# Editing an antibody Fv against an McjB C-terminal domain protein

The target was the microcin J25-processing protein McjB C-terminal domain-containing protein from Alphaproteobacteria.

Target sequence: MRSSPLKPGIDASALLLLDFLERNRAEEHFEFPFSFSFPRNACESVSLILTYLIEEKYGLDTVEIIKGTKPKKHEHHFWVKVGDWQYDLTAHQFGQRKPIIGVFAHQLFLSYPEWGIERGRDFVERDAVLELYRAGVIPF

Starting Fv, numbered sequentially along each chain: VH: EVTLKESGPALVKPTQTLTLTCTFSGFSLDNYDYGVGWIRQPPGKALEWLANIDPNGSNDYNPSLKNRLTISKDTSKNQVVLTMTNMDPVDTATYYCARWEVIFIDVWGQGTMVTVSS VL: DIQMTQSPSSLSASVGDRVTITCLASEDIFYALAWYQQKPGKAPKLLIYAARILDSGVPSRFSGSGSGTDYTLTISSLQPEDFATYYCQQGYDYSPTFGGGTKVEIK

Modelled complex:
Amino acid sequence: MRSSPLKPGIDASALLLLDFLERNRAEEHFEFPFSFSFPRNACESVSLILTYLIEEKYGLDTVEIIKGTKPKKHEHHFWVKVGDWQYDLTAHQFGQRKPIIGVFAHQLFLSYPEWGIERGRDFVERDAVLELYRAGVIPF
Amino acid sequence: EVTLKESGPALVKPTQTLTLTCTFSGFSLDNYDYGVGWIRQPPGKALEWLANIDPNGSNDYNPSLKNRLTISKDTSKNQVVLTMTNMDPVDTATYYCARWEVIFIDVWGQGTMVTVSS
Amino acid sequence: DIQMTQSPSSLSASVGDRVTITCLASEDIFYALAWYQQKPGKAPKLLIYAARILDSGVPSRFSGSGSGTDYTLTISSLQPEDFATYYCQQGYDYSPTFGGGTKVEIK
């Protein structure tokens, strides 16, 4: 399975964003829901941020935010899907896992028995993210 | 705690097939986190990528060597095997096993020197 | 194949010098570039990935910059342990290629 030329670029951009989010906890350049506790509790915020940046830089409309659910535990988790490739920059909130960059499948995502596309985008404002991106504050 | 160790013959005769095994620990290939691949370096020369098993299980090969290379894995043994056919003295090099974080190598093995001569 | 042209092939420098090494890609690689350090008889070691992100434990005197086809590794104040050969590597396509290397020697 060979990816399009865009995938390696998206992977590099996702790594740049991940590095920024780690530093932003201490440097506080961008406040968003749960930014202070990243990666904990930040999966919806980060999924939105990543989605907005991919759509803006790469001109894609195939970016999907996935909401996974463990209904017995009333637990939800969010991640991003670009075509066949999945991204989770908050996966390391789950113990010894690492952030997930551009993979077809992952055991973490398979562990959610229910999942679907989340279409609501109110949790983080697109314009707030893009303003900082265009100003060079968020590398991508 | 992540390690990769190359094993195989130090000396191979021209036309023979080289088989190299990479035994790794501290991670697994079956959760799709990492790739593993092979890079070689002739004495005093630059690094040359040979083959990868990417995180999704696809095999990729250096196009100039594609017809001579086969890469495979045994996830139950934490091993990746490289086979290179029709060895020639110009293939004399140190062969490295490496772990790939999608687009870059984050951990290298120590390498194993393979000499091809009569 | 994406060809990586690394320059210079070697350089001589003194402890404390600022050292700059460049890589030119034959096409845009969109920050999918890594830098490795290799000392004689040793395996390479990752320094920088995604063009500018330092690997854990890498001293802050190392930095990466660039975009598009042009990328640079800078050592702001050369230390004795920095005398080594440096390689860039593109990861943009599924056929990674390395630069030819830059040997940094004691002047």
């Amino acid at each position: 399975m060979r990816s399009s030329p865009l995938k390696p670029g998206i992977d590099a951009s996702a790594l740049l964003l991940l590095d920024f989010l780690e530093r932003n906890r201490a440097e506080e350049h961008f406040e968003f829901p749960f930014s202070f506790s990243f990666p904990r509790n930040a999966c919806e915020s980060v999924s939105l941020i990543l989605t907005y940046l991919i759509e803006e830089k790469y001109g894609l409309d195939t970016v999907e935010i996935i909401k996974g659910t463990k209904p017995k535990k009333h637990e939800h988790h969010f991640w991003v899907k670009v075509g066949d490739w999945q991204y989770d920059l908050t996966a390391h909130q789950f113990g010894q896992r690492k952030p997930i960059i551009g993979v077809f499948a992952h055991q973490l995502f398979l562990s959610y028995p229910e999942w679907g596309i989340e279409r609501g985008r109110d949790f983080v404002e697109r314009d707030a993210v893009l303003e900082l991106y265009r100003a060079g504050v968020i590398p991508f | 705690e992540v390690t990769l160790k190359e094993s195989g013959p130090a000396l191979v005769k021209p036309t023979q097939t080289l088989t190299l095994t990479c035994t790794f620990s501290g991670f697994s290939l079956d959760n799709y986190d990492y790739g593993v691949g092979w890079i070689r370096q002739p004495p005093g020369k630059a690094l040359e990528w040979l083959a990868n098993i990417d995180p999704n299980g696809s095999n990729d090969y250096n196009p100039s060597l594609k017809n001579r290379l086969t890469i495979s894995k045994d996830t139950s043994k934490n091993q990746v095997v490289l086979t290179m056919t029709n060895m020639d003295p110009v293939d004399t090099a140190t062969y490295y096993c490496a772990r790939w974080e999608v687009i870059f190598i984050d951990v290298w093995g120590q390498g194993t020197m393979v000499t091809v001569s009569s | 194949d994406i060809q990586m042209t690394q320059s210079p092939s070697s350089l001589s420098a003194s402890v404390g010098d600022r050292v700059t090494i460049t890589c030119l890609a034959s096409e845009d690689i969109f920050y999918a570039l890594a830098w490795y350090q290799q000392k004689p008889g040793k395996a390479p070691k990752l320094l920088i990935y995604a063009a500018r992100i330092l690997d854990s434990g890498v001293p802050s005197r190392f930095s990466g910059s660039g975009s598009g086809t042009d990328y640079t590794l800078t050592i702001s104040s050369l230390q004795p342990e920095d005398f080594a050969t440096y390689y860039c590597q593109q990861g943009y396509d599924y056929s990674p290629t390395f630069g030819g290397g830059t040997k940094v020697e004691i002047k």

Every structure and binding outcome described here was predicted by computation, not measured.

## 1. Heavy-chain D30L + N31Q + light-chain R52N

This mutant was predicted to be strongly unfavorable for binding. Originally, the backbones of heavy-chain Asp30 and Asn31 hydrogen-bonded to target Gln107 and His106, respectively, while light-chain Arg52 lay against target Leu16 and Pro139. Removing that arginine might have eased repulsion from target Arg23, but the mutant could not be placed reliably, leaving the cause unresolved.

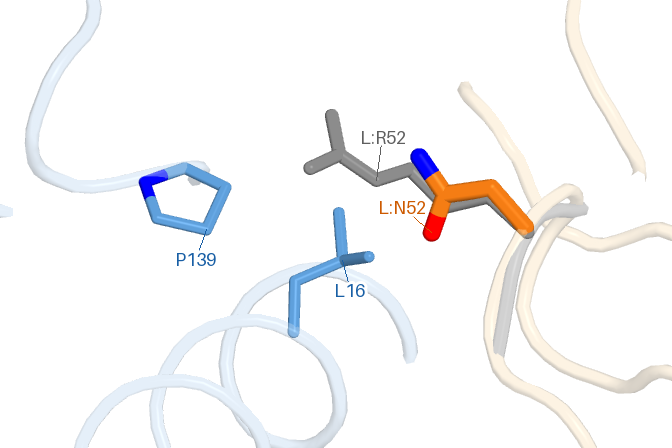
Light-chain R52N overlaid on the earlier pose near target Leu16 and Pro139, with the old side chain gray, the new orange and target residues blue. Dashes in these pictures mark polar contacts in a single prediction; a bond that most other predictions lack is treated as absent in the text.

## 2. Heavy-chain I103Y

Under I103Y, predicted binding was far worse, and the starting design remained the current lead. Ile103, in CDR-H3, had rested on the target helix at Ala12 and Leu15. A bulkier ring may not have fitted this arrangement, although no dependable model of the complex emerged.

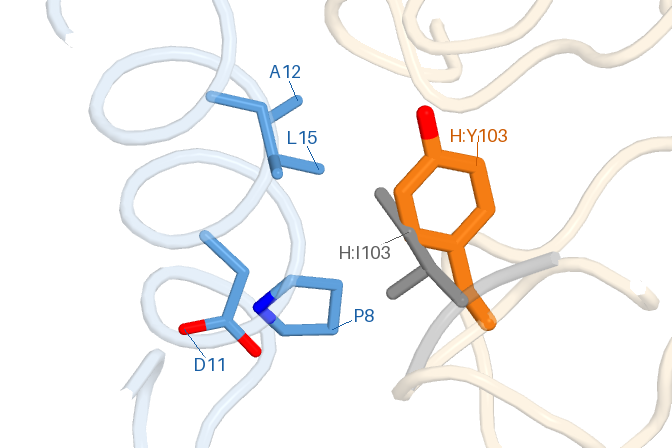
Heavy-chain I103Y overlaid on the earlier pose near target Pro8, Asp11, Ala12 and Leu15.

## 3. Heavy-chain E101Y

E101Y rendered the Fv a far more potent predicted binder, and the mutant became the current lead. Glu101, in CDR-H3, had formed a salt bridge with target Lys98. Tyrosine instead packed against that lysine and hydrogen-bonded to the backbone of target Pro99. Covering lysine's hydrocarbon stem with a ring may have repaid more than an ion pair competing with water. Nearby, heavy-chain Val102 replaced Ile103 against target Leu15.

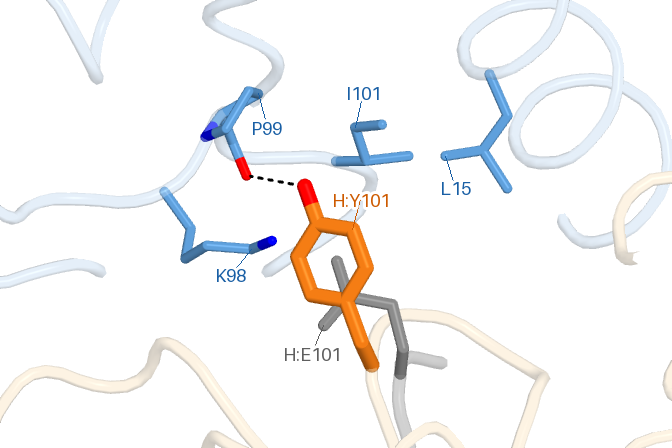
Heavy-chain E101Y with target Leu15, Lys98, Pro99 and Ile101.

## 4. Heavy-chain I103Y

In the new background, I103Y was neutral for predicted binding and was not kept. Ile103 now only grazed target Pro8 and Asp11. Tyrosine reached target Leu15, while heavy-chain Phe104 lost that contact. The contrast with mutant 2 suggested that E101Y had reseated the loop enough to accommodate a ring.

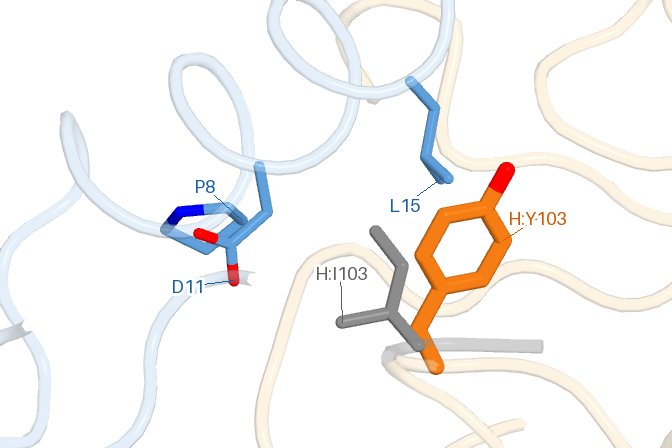
Heavy-chain I103Y with target Pro8, Asp11 and Leu15.

## 5. Heavy-chain Y34H + P55N + V102A

Under these edits, modelled binding was worse. Tyr34 in CDR-H1 and Pro55 in CDR-H2 had packed against target Lys98 and Val103, respectively, which their replacements only brushed. Val102 had spanned target Asp11, Leu15 and Ile101, whereas alanine retained only Ile101. Lost packing probably outweighed a new salt bridge from heavy-chain Asp106 to target Lys98, though no single edit could be blamed.

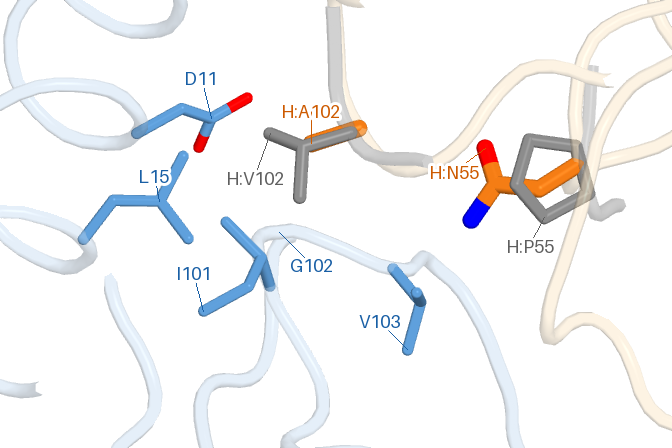
Heavy-chain V102A + P55N with target Asp11, Leu15, Ile101, Gly102 and Val103.

## 6. Light-chain Y31Q + A32V + Y92N

These edits rendered the Fv more potent in predicted binding and were carried into the current lead. In CDR-L1, Gln31 exchanged tyrosine's contact with target Leu16 for a hydrogen bond to the target's Phe140 backbone. Val32 settled against target Pro8, which alanine had scarcely reached. In CDR-L3, Asn92 gave up tyrosine's hydrogen bond to the target's Pro5 backbone and most of its packing on Pro8 and Gly9.

Elsewhere, heavy-chain Asn56 gained contact with target Trp85 and a hydrogen bond to the target's Gly102 backbone. The benefit could be assigned only to the combination.

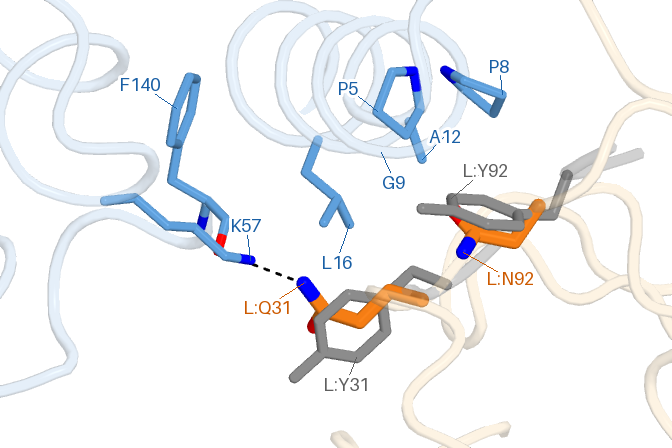
Light-chain Y92N + Y31Q with target Pro5, Pro8, Gly9, Leu16 and Phe140.

## 7. Heavy-chain I103Y + light-chain F30Y + N92F

This combination was neutral for computed binding. Heavy-chain Tyr103 kept isoleucine's contact with target Pro8 and added hydrogen bonds to target Lys7 and Asp11. Light-chain Tyr30 and Phe92, replacing loosely engaged residues, both met target Leu6. Losses around heavy-chain Asn56 and Val102 may have offset these additions, and the current lead stood.

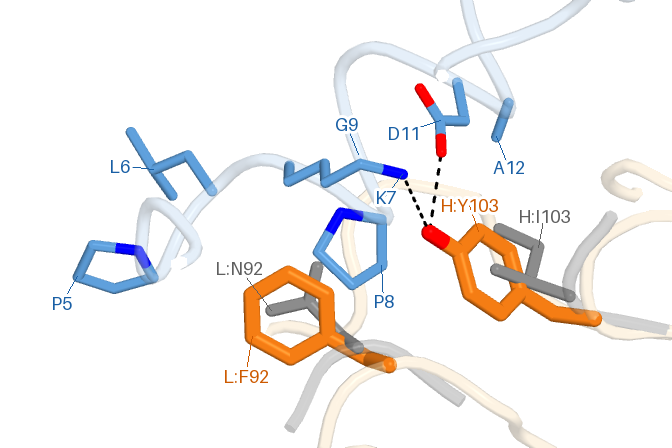
Heavy-chain I103Y + light-chain N92F with target Leu6, Lys7, Pro8 and Asp11.

## 8. Light-chain V32R + N92I + Y94V

Under these edits, binding was predicted to be far worse. Val32 and Tyr94 had both packed against target Pro8, with Tyr94 also hydrogen-bonding to the target's Ser4 backbone, while Asn92 made only glancing contact. No trustworthy pose emerged, so crowding by arginine and loss of the tyrosine remained conjectures.

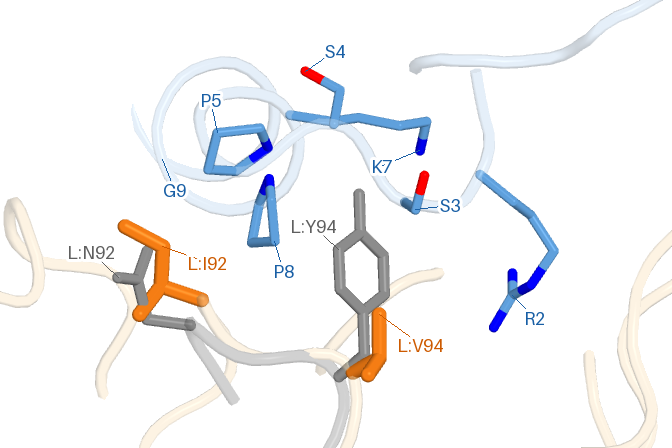
Light-chain Y94V + N92I overlaid on the earlier pose near target Ser3, Ser4, Pro8 and Gly9.

## 9. Heavy-chain I103H + light-chain Q31D + Y94D

These edits left the Fv neither more nor less potent as a predicted binder. Heavy-chain His103 retained contact with target Pro8 and added a hydrogen bond to target Asp11. The light-chain aspartates hardly reached the target, forfeiting hydrogen bonds to its Phe140 and Ser4 backbones. Either those bonds mattered little or histidine compensated. None of the edits was kept.

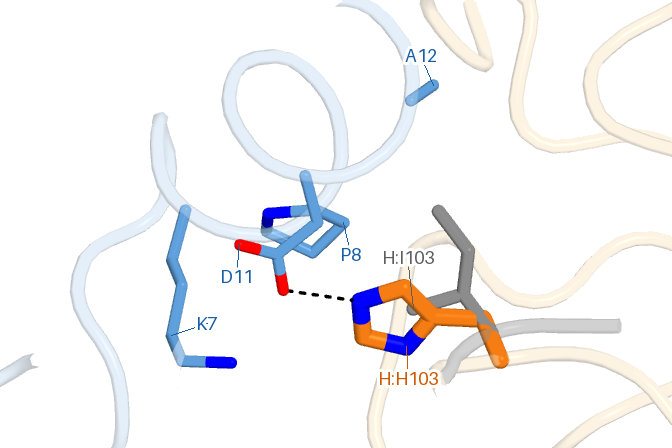
Heavy-chain I103H with target Lys7, Pro8, Asp11 and Ala12.

## 10. Light-chain A50V

A50V was neutral for modelled binding and was set aside. Ala50, in CDR-L2, had touched target Leu16, and valine extended across Ala12 and Leu15 of the same helix. Heavy-chain Ile103 meanwhile left target Pro8, suggesting that packing had merely been redistributed.

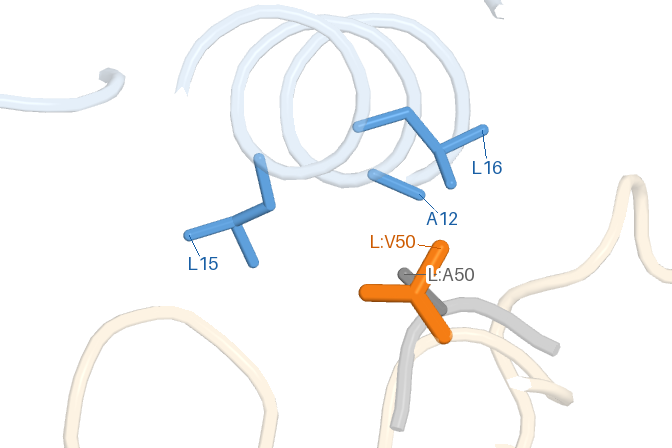
Light-chain A50V with target Ala12, Leu15 and Leu16.

## 11. Light-chain I53V

Under I53V, predicted binding was essentially unaffected, and the current lead was retained. Ile53, in CDR-L2, had covered target Leu15, Leu16 and Asp19, but the shorter valine held only Asp19. A salt bridge appearing between heavy-chain Asp106 and target Lys98 may have cushioned the loss.

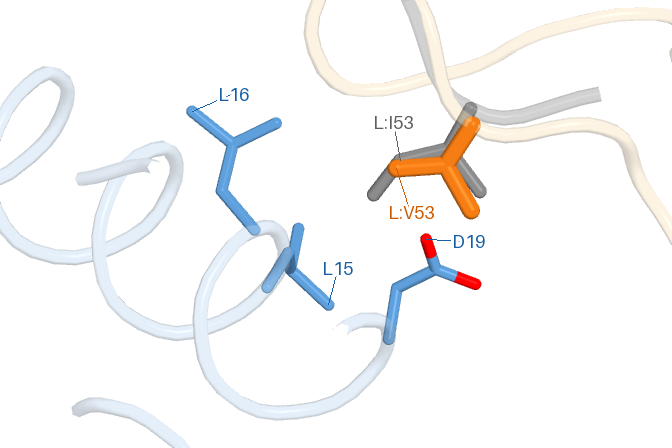
Light-chain I53V with target Leu15, Leu16 and Asp19.

## 12. Heavy-chain D54Y

D54Y left the Fv's predicted potency about the same and was not adopted. Neither side chain at this CDR-H2 position touched the target consistently, which probably explained why so large a chemical change was tolerated.

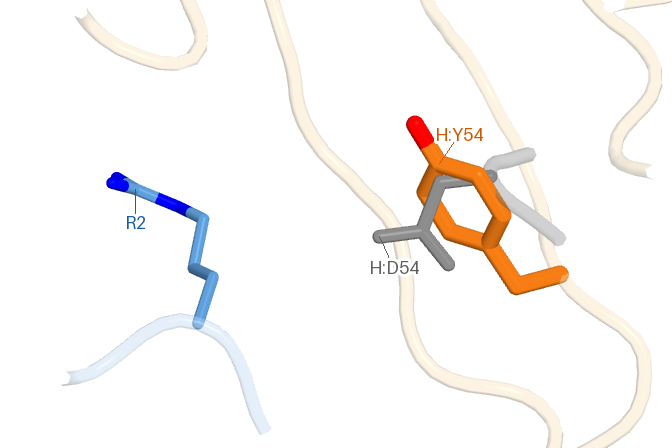
Heavy-chain D54Y with target Arg2.

## 13. Heavy-chain Y34F

Y34F was neutral for computed binding, so the current lead kept its tyrosine. Both rings lay against target Lys98, implying that the hydroxyl added little.

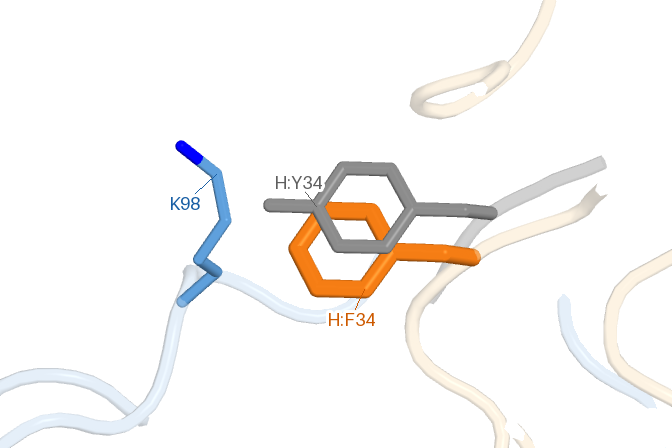
Heavy-chain Y34F with target Lys98.

## 14. Heavy-chain N31Y + light-chain A50I + G91V

Under these edits, modelled binding was far worse. Heavy-chain Tyr31 turned a faint contact with target His106 into packing across His106, Gln107 and Leu110. Light-chain Ile50 spread from target Leu16 to Ala12 and Leu15, while light-chain Val91, like glycine, only skimmed target Pro8. However, heavy-chain Phe104 and light-chain Tyr49 both lost target Leu15. The combined bulk may have displaced these aromatic contacts.

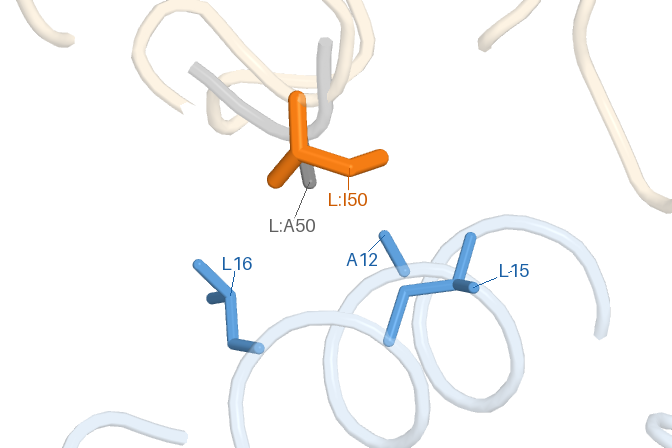
Light-chain A50I with target Ala12, Leu15 and Leu16.

## 15. Heavy-chain I103V + light-chain F30V + I53Y

These edits rendered the Fv a far less potent predicted binder. Heavy-chain Ile103 had rested on target Pro8, light-chain Phe30 had been peripheral, and light-chain Ile53 had fitted against target Leu15, Leu16 and Asp19. Tyrosine may have crowded that helix, but without a reliable pose the cause stayed uncertain.

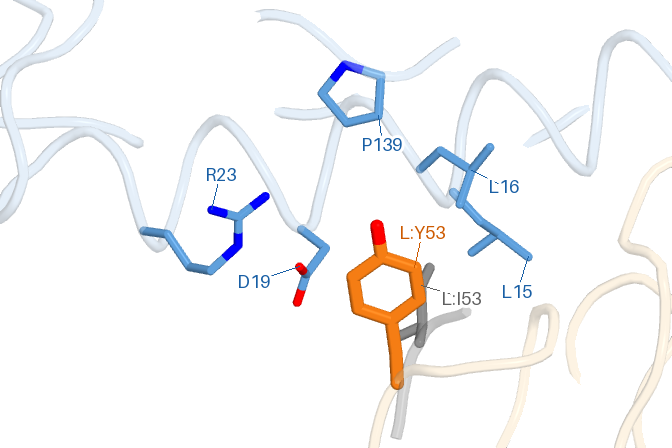
Light-chain I53Y overlaid on the earlier pose near target Leu15, Leu16, Asp19, Arg23 and Pro139.

## What the target favored

The best design was mutant 6, carrying heavy-chain E101Y + light-chain Y31Q + A32V + Y92N. Its interface was confidently modelled, and its predicted binding far exceeded that of the start.

Final sequence: VH: EVTLKESGPALVKPTQTLTLTCTFSGFSLDNYDYGVGWIRQPPGKALEWLANIDPNGSNDYNPSLKNRLTISKDTSKNQVVLTMTNMDPVDTATYYCARWYVIFIDVWGQGTMVTVSS VL: DIQMTQSPSSLSASVGDRVTITCLASEDIFQVLAWYQQKPGKAPKLLIYAARILDSGVPSRFSGSGSGTDYTLTISSLQPEDFATYYCQQGNDYSPTFGGGTKVEIK

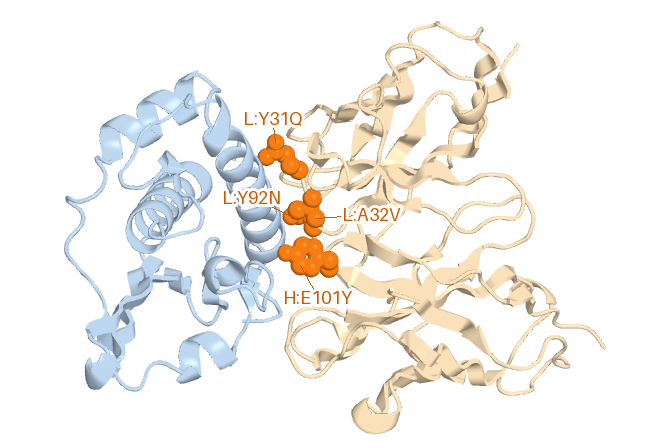
The whole final complex, with the target pale blue, the binder pale orange and side chains differing from the start as orange spheres.

The predictions most clearly favored tyrosine over glutamate at heavy-chain position 101, against target Lys98, alongside tyrosine or phenylalanine at heavy-chain position 34. The target's Leu15 and Leu16 appeared to suit nonpolar packing, supplied by heavy-chain Val102 and Phe104 and light-chain Tyr49, Ala50 and Ile53. Light-chain Gln31, Val32 and Asn92 were favored as a set, offering a hydrogen bond to target Phe140 and compact packing on target Pro8. Heavy-chain Asn56 provided a polar partner for the target's Phe104 backbone, although its contacts with target Trp85 and Gly102 vanished in several neutral mutants.

The predictions disfavored combinations that thinned the packing at heavy-chain positions 34, 55 and 102, or that included much larger side chains facing the target helix, such as light-chain Arg32, Ile50 or Tyr53. Extra contacts alone did not ensure better predicted binding, particularly when existing ones were lost in exchange.